Mutating a minibinder against a DUF6705 protein

The target is a DUF6705 domain-containing protein from Weeksellaceae.

Target sequence: MNLSINAQNTISLDQAYQYINGNEGIPDNVSYIKDINNKLNPFIGIWKGSYDNKVLEIKFEKKVNDGNSDLFWDRLYGRLLVKNSINGSVLLNSMNNNLTDTGVMIGSTFQRNTYMLNFVYKSECNDFGMVYIEKLNNNSITLYFNRNSDLIYDMSSQCPNYRDYNTLLPLRKITLTKQ

Starting binder, our first template: SFEERIKELAKKAGDEESKKLAEEILEKAKGKSVKSLQNILDIAEGKGPTPKLILSYILTQSKKIYN

Predicted structure:
């Protein structure tokens, strides 16, 4: 009987960034991107802040060895509660969503000290892109959102008043406080 | 495969702009690792974004990865 042993080539989140910011991408023989230095751990918890007449609450959790058969990651997932601060209406509540559902941030890698998460919201209005978070001090993080920039078509048919649409998350850096 | 997934998205979108997006993505990724882009496909497919928007997002990310 022949036994086949699959050797896993593991790199750190820092090494993954070097490949992603390089010319070749993550090597094909890499199967696991591990948080060797626990750089994700300071972000775990609940964070709150305000911007643009909104109140944002994010719950981050770390999932170890997450992914599919080709590549596994240690990564953060972020669930959100976003309310209009004037009238209290809920704009998004993903606090009870499955981790794979729309409205849940799904982490990827660090760019130096900035952690990046994919976020899908109202994609018909190009509210789809990357969230950037960074530890500011023990009790605060910064956050900003960057929507897809290579849009080559007019969204007006899917998104009435696309010209005036404001993304859910802020396009400028804001500060969130640990709860 | 990544190539098959990109071509299928272009087929589902059905327009020339989407075909051009797919061709540009595959040209940029030629001979390169696609692991990061495959992860983005896994995140986005079936979650709301149209095939054309996914192709647009993948193109943006491929430019960041491959220069």
């Amino acid at each position: 009987m022949n036994l086949s042993i699959n050797a896993q080539n593991t790199i750190s989140l820092d090494q993954a960034y070097q490949y992603i910011n390089g010319n070749e991408g993550i090597p094909d023989n890499v199967s696991y991107i591990k948080d060797i230095n626990n750089k994700l751990n300071p972000f775990i918890g609940i964070w709150k802040g305000s911007y643009d007449n909104k109140v944002l609450e994010i719950k981050f959790e770390k999932k170890v060895n997450d992914g599919n058969s080709d590549l596994f990651w240690d990564r953060l997932y972020g669930r959100l509660l976003v309310k209009n601060s004037i009238n209290g209406s809920v704009l998004l509540n993903s606090m009870n969503n499955n981790l794979t559902d729309t409205g849940v941030m799904i982490g990827s890698t660090f760019q130096r000290n900035t952690y990046m998460l994919n976020f899908v919201y109202k994609s018909e209005c190009n509210d789809f892109g990357m969230v950037y978070i960074e530890k500011l001090n023990n009790n605060s993080i910064t956050l900003y959102f960057n929507r897809n920039s290579d849009l080559i078509y007019d969204m007006s048919s899917q998104c009435p008043n696309y010209r005036d649409y404001n993304t859910l998350l802020p396009l400028r850096k804001i500060t969130l406080t640990k709860q | 495969s990544f190539e098959e997934r990109i071509k299928e998205l272009a087929k589902k979108a059905g327009d020339e702009e989407s075909k051009k997006l797919a061709e540009e993505i595959l040209e940029k990724a030629k001979g390169k690792s696609v692991k990061s882009l495959q992860n983005i496909l896994d995140i986005a497919e079936g979650k709301g974004p149209t095939p054309k928007l996914i192709l647009s997002y993948i193109l943006t990310q491929s430019k960041k990865i491959y220069n």

All structures and binding effects here are computed rather than measured, and may be mistaken.

1. Does I43->F cost us anything in binding? No, predicted binding improves. Binder I43, in helix 3, rests against target I106 and N118. Phenylalanine keeps those and also reaches F119, V120 and F128, so the larger ring probably covers more of a mostly nonpolar patch. This candidate becomes the template.

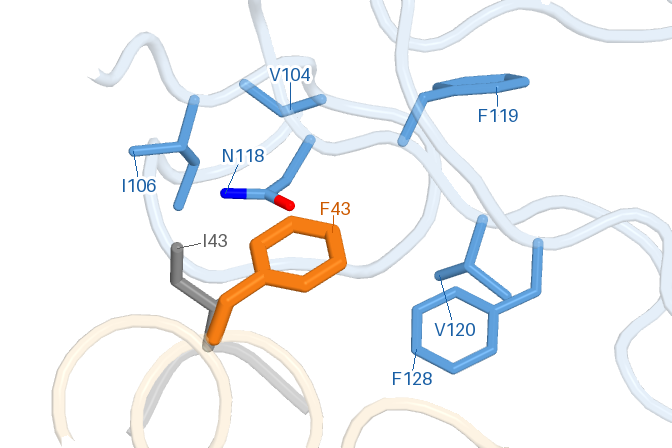
I43->F, old side chain gray and new orange, with target I106, N118, V120 and F128 in blue. Dashes in these pictures mark polar contacts in a single prediction; some don't hold up in repeat predictions, and the text doesn't count them.

2. Would swapping the template for L53->F + Y57->I + L59->I improve our binder? No, a large setback is predicted. All sit in helix 4. F53 adds target L151 but loses a backbone hydrogen bond to Y153. I57 retains only F128, where tyrosine also reached G129 and N148, and position 59 makes no lasting contact either way. The shorter reach at 57 is a plausible cause, though not isolated.

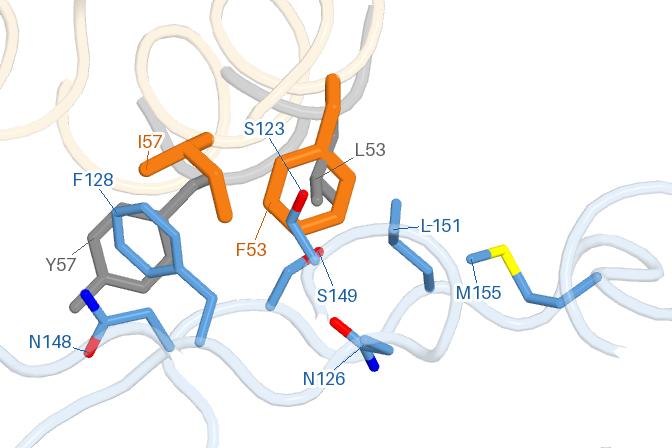
L53->F and Y57->I near target S123, F128, N148 and L151.

3. How does affinity change with E17->D + L21->I + Y57->L? Predicted affinity falls sharply. In helix 2, position 17 remains marginal and position 21 still meets target I152. L57, like isoleucine before it, keeps F128 but gives up G129 and N148. That repetition suggests the site prefers a long aromatic side chain.

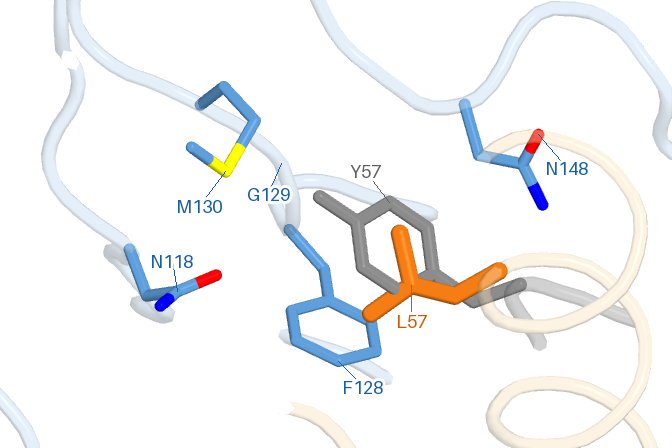
Y57->L near target F128, G129 and N148.

4. Before we order N39->D + K52->R + N67->K, does it bind better or worse than the template? Worse, by prediction. In helix 3, D39 turns a hydrogen bond with target R75 into a salt bridge. R52 still lies against Y153, and the terminal K67 trades a bond to N23 for one to N21. Meanwhile, binder F43 loses target F128. A new salt bridge guarantees nothing, perhaps because charged groups must shed water to pair.

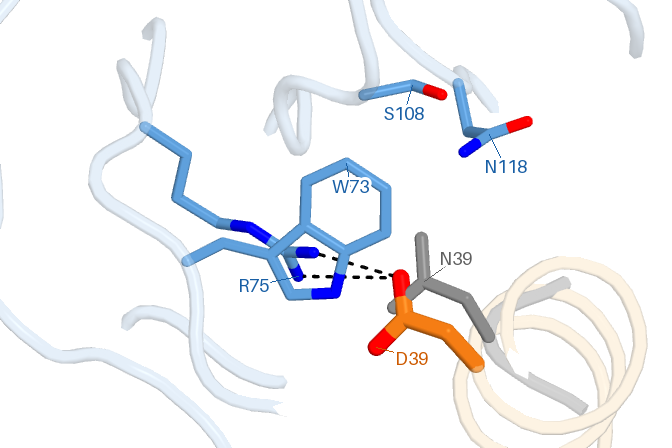
N39->D near target W73 and R75.

5. Is E17->F + K35->I + D42->T neutral for binding? No, it is predicted to be very detrimental, and no reliable complex emerges. Binder E17 and D42 only grazed the target. K35, in helix 3, lay along target I26, D28 and L71 and hydrogen-bonded to the V30 backbone. Isoleucine cannot make that side-chain bond, so it is the likeliest culprit.

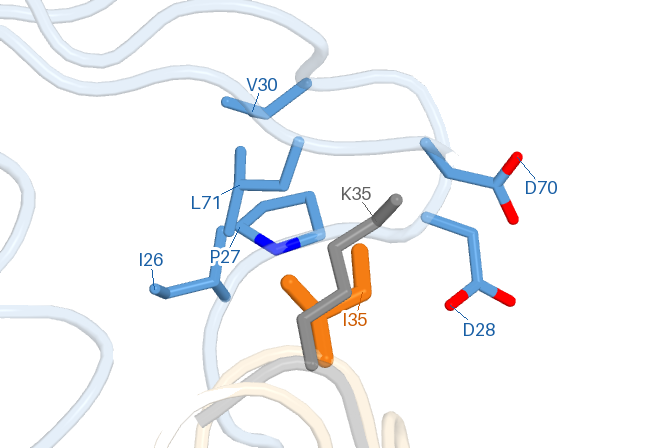
K35->I, overlaid on the template's pose, near target I26, D28, V30 and L71.

6. Do we pay anything for P49->M + T50->D? No, predicted binding gains. Both lie in the loop between helices 3 and 4. M49 keeps proline's contacts with target V120 and F128 but not S123, and D50 finds no stable partner. Nearby, binder K47 gains hydrogen bonds to the backbone of target D101 and V104 while losing one to T102. Removing the rigid proline may let the loop resettle. We carry both mutations forward.

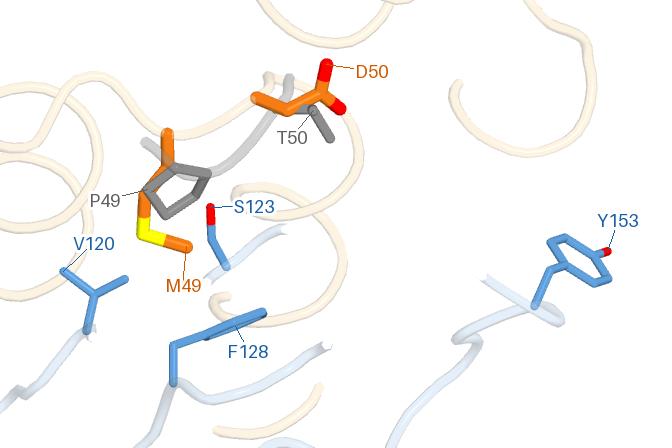
P49->M and T50->D near target V120, S123, F128 and Y153.

7. Would N39->M + I40->K + F43->I improve on the template? Yes, an improvement is predicted. In helix 3, M39 stays against target W73, a suitable partner for methionine, but drops the bond to R75. K40 has no persistent contact, and restoring I43 gives up F119 and V120. Elsewhere, binder K32 forms a salt bridge with target E24, and binder D50 hydrogen-bonds to target Y153. No single mutation can take the credit, but phenylalanine at 43 is evidently dispensable. This is the new template.

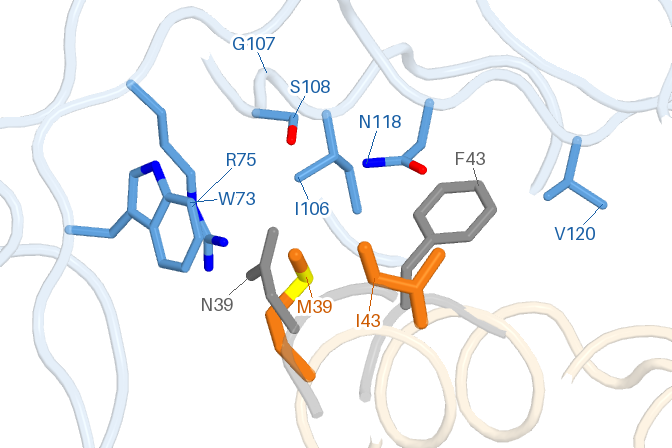
F43->I and N39->M near target W73, R75, I106 and N118.

8. What happens to affinity with V34->I + Q38->A + K47->F? Predicted affinity drops steeply. Binder positions 34 and 38 were peripheral. K47, at the end of helix 3, hydrogen-bonded to the backbone of target T100, D101 and V104. Phenylalanine touches D101, T102 and V120 but has no donor on its side chain, which probably explains much of the loss.

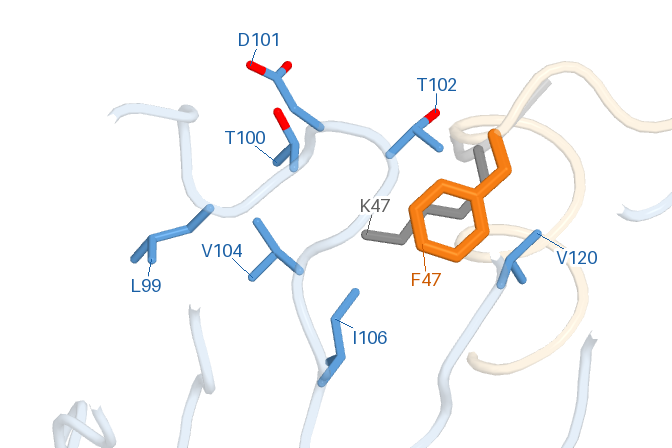
K47->F near target T100, D101, V104 and V120.

9. If we ordered L21->I + K35->R + K52->T, should we expect better or worse binding? Much worse, the model says. I21 still meets target I152, and T52 still meets Y153. R35 keeps the bonds to the V30 and D70 backbone, adds one to P27, and exchanges I26 for L71. Binder D50 loses target Y153, and binder I65 loses its backbone bond with target G22. The mutated residues' own contacts hardly explain so large a fall.

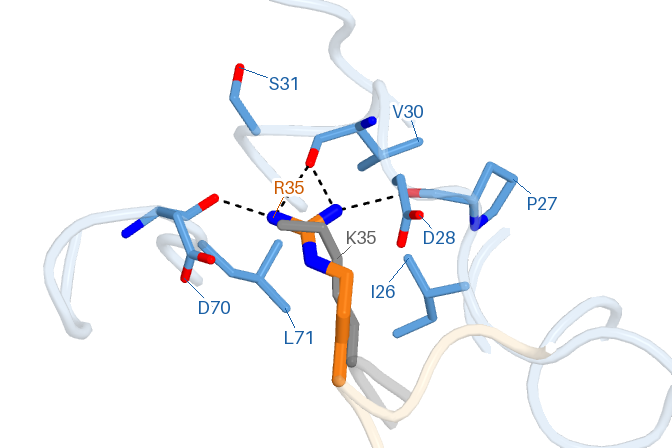
K35->R near target I26, P27, V30, D70 and L71.

10. Is S36->M a neutral change? No, the prediction is strongly unfavorable. Serine, in helix 3, hydrogen-bonds to the backbone of target I26. Methionine instead presses against I20, I26 and W73, while the binder's K32 salt bridge and D50 hydrogen bond disappear. The extra bulk apparently shifts the binder and cannot replace a small, well-placed hydroxyl.

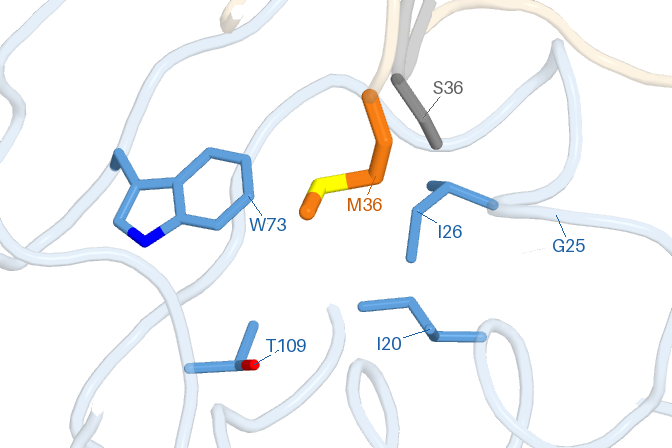
S36->M near target I20, I26 and W73.

11. Does S36->A + L53->E + Q61->E cost us binding? Yes, a heavy loss is predicted, with no dependable docked structure. Alanine removes the hydroxyl that bonded to target I26. Glutamate puts a charge where binder L53 nestled against target S123, F128 and Y153, while binder Q61 only brushed N148. Either of the first two could be responsible.

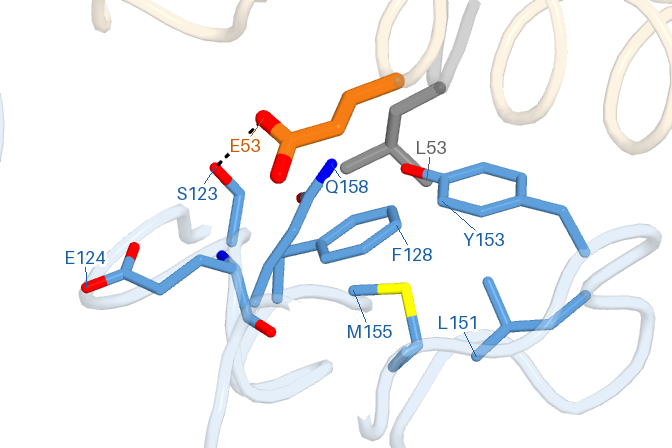
L53->E near target S123, F128 and Y153.

12. Would L53->E alone be an upgrade? No, it is a major predicted setback, again without a convincing complex. This mutation would therefore suffice to explain the previous result. Burying a carboxylate against target F128 and Y153 is probably costly, and target E124 nearby may repel it.

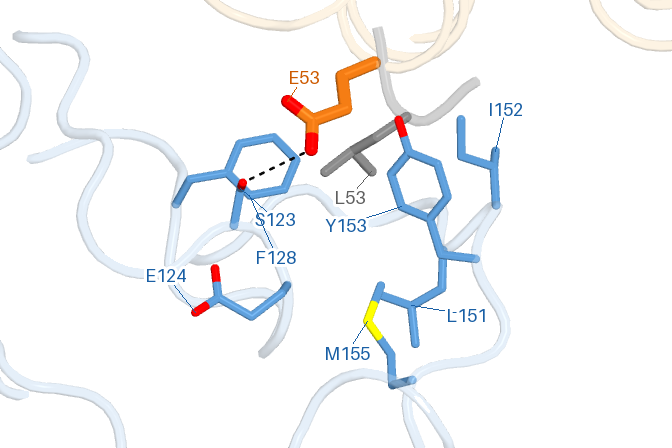
L53->E near target E124, F128, Y153 and M155.

13. Where does affinity go with K35->E + M49->I + D50->E? Predicted affinity plunges, and the model cannot place the binder with confidence. E35 reverses the charge beside target D28 and D70 and removes the amine that bonded to the target backbone. That is the chief suspect, although the loop mutations may also disturb M49's contacts with target V120, S123 and F128, or D50's with Y153.

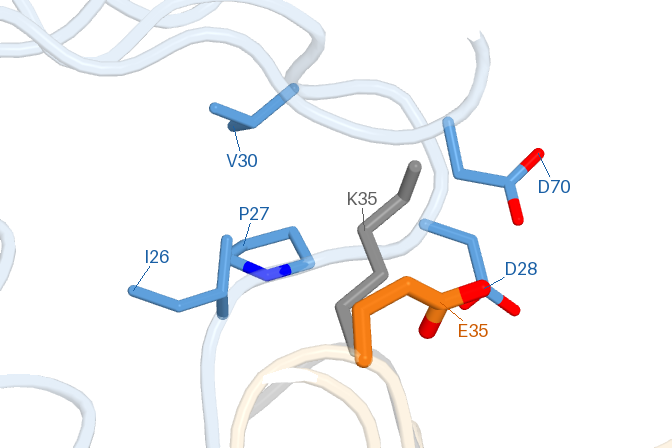
K35->E, overlaid on the template's pose, near target D28, V30 and D70.

14. Suppose we order K64->V: will it bind better or worse? Far worse, as computed. K64, near the end of helix 4, shares a backbone-to-backbone hydrogen bond with target G22. Valine loses it and merely skims I20, and binder L21, K32 and D50 also lose contacts. Valine has the same backbone atoms, but its branched side chain may alter their presentation.

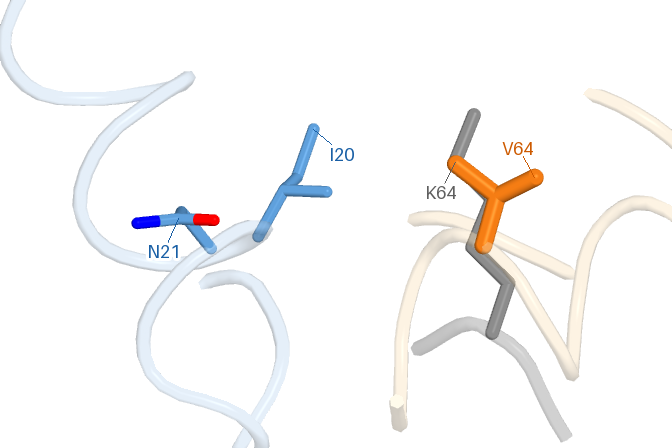
K64->V near target I20 and N21.

15. Is L53->Y neutral? No, it is predicted to be highly damaging, leaving no trustworthy binding arrangement. Tyrosine is larger than leucine and has a polar tip. Taken with the glutamate and phenylalanine candidates, this suggests that the space beside target S123, F128 and Y153 suits a moderately sized nonpolar residue.

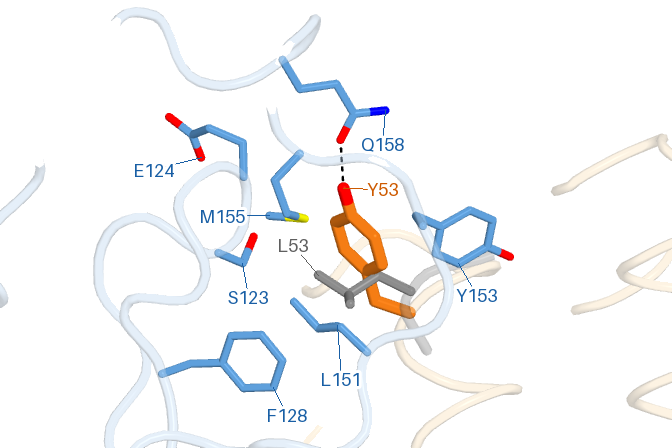
L53->Y near target S123, F128 and Y153.

16. Is there a price for M39->F + M49->A? Yes, predicted binding is greatly reduced. F39 keeps target W73 and adds I20 and S108. A49 loses F128 and scarcely reaches V120 and S123, while binder D50 and L53 stop resting against target Y153. The ring may crowd its site, or alanine may leave a gap; this candidate cannot separate the two.

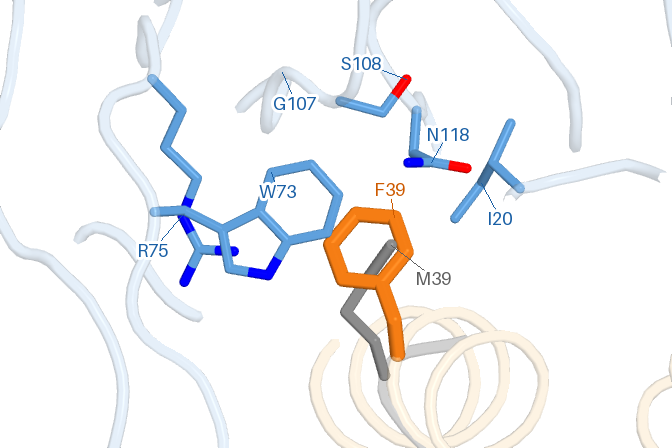
M39->F near target I20, W73 and S108.

17. Would moving to E8->K + M49->I help us? No, a substantial setback is predicted. Position 8, in helix 1, has no lasting target contact, and I49 meets target V120, S123 and F128 just as methionine does. Those contacts leave the result unexplained, though farther away binder K32 loses its salt bridge and binder K35 its bond to target D70.

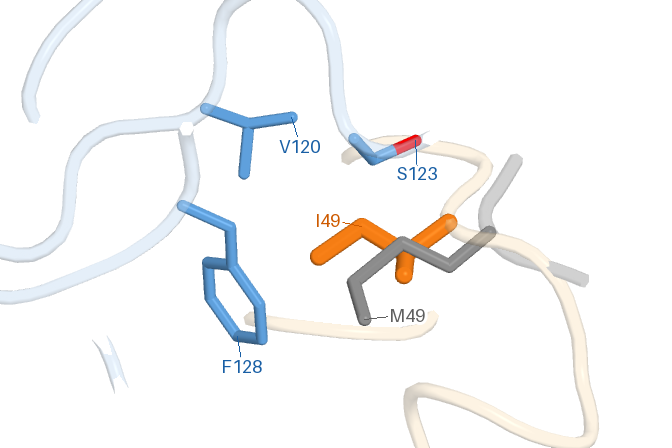
M49->I near target V120, S123 and F128.

18. How does affinity respond to K32->Q + S33->Y + Y66->F? Predicted affinity falls a long way, and no credible complex forms. In the loop before helix 3, Q32 lacks the charge that paired with target E24, and bulky Y33 replaces a serine hydrogen-bonded to target I26 and D28. F66 removes the hydroxyl from a ring lying against E24. The loop mutations look more disruptive, but neither is tested alone.

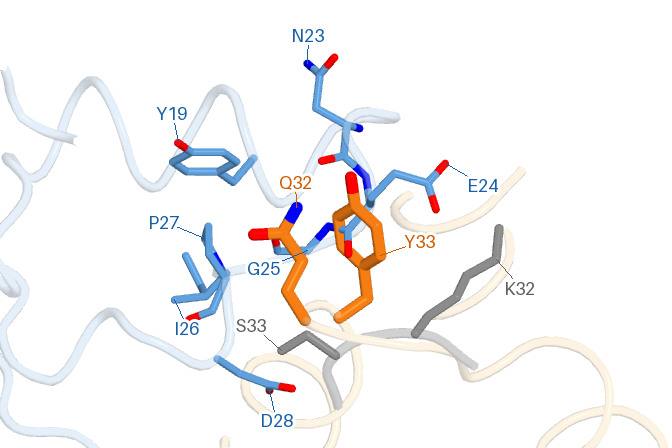
S33->Y and K32->Q, overlaid on the template's pose, near target E24, I26, P27 and D28.

The best design is candidate 7, which differs from the start by N39->M + I40->K + P49->M + T50->D. Its modelled interface is confident, and it is predicted to bind far better than the starting binder.

Final sequence: SFEERIKELAKKAGDEESKKLAEEILEKAKGKSVKSLQMKLDIAEGKGMDPKLILSYILTQSKKIYN

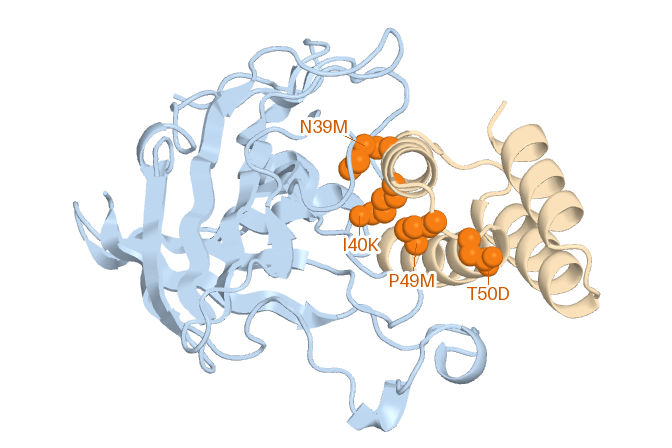
The final complex, target pale blue and binder pale orange, with side chains that differ from the start as orange spheres.

So what does this target want? The predictions favor nonpolar side chains across its central surface: binder M39 against target W73, I43 against I106, M49 against V120 and F128, and L53 against F128 and Y153, with aromatic Y57 reaching N148. Around these they favor lysines at binder 35 and 47 to bond to the target backbone, small serines at 33 and 36 beside target I26, K32 paired with target E24, and D50 bonded to target Y153. Binder K64 and I65 should keep their backbone bonds to the target loop around G22.

The clearest things to avoid, each predicted from a single mutation, are glutamate or tyrosine at binder 53, methionine at 36 and valine at 64. Combined mutations also argue, less firmly, against replacing K35 or K47, shortening Y57, or putting alanine or isoleucine at 49.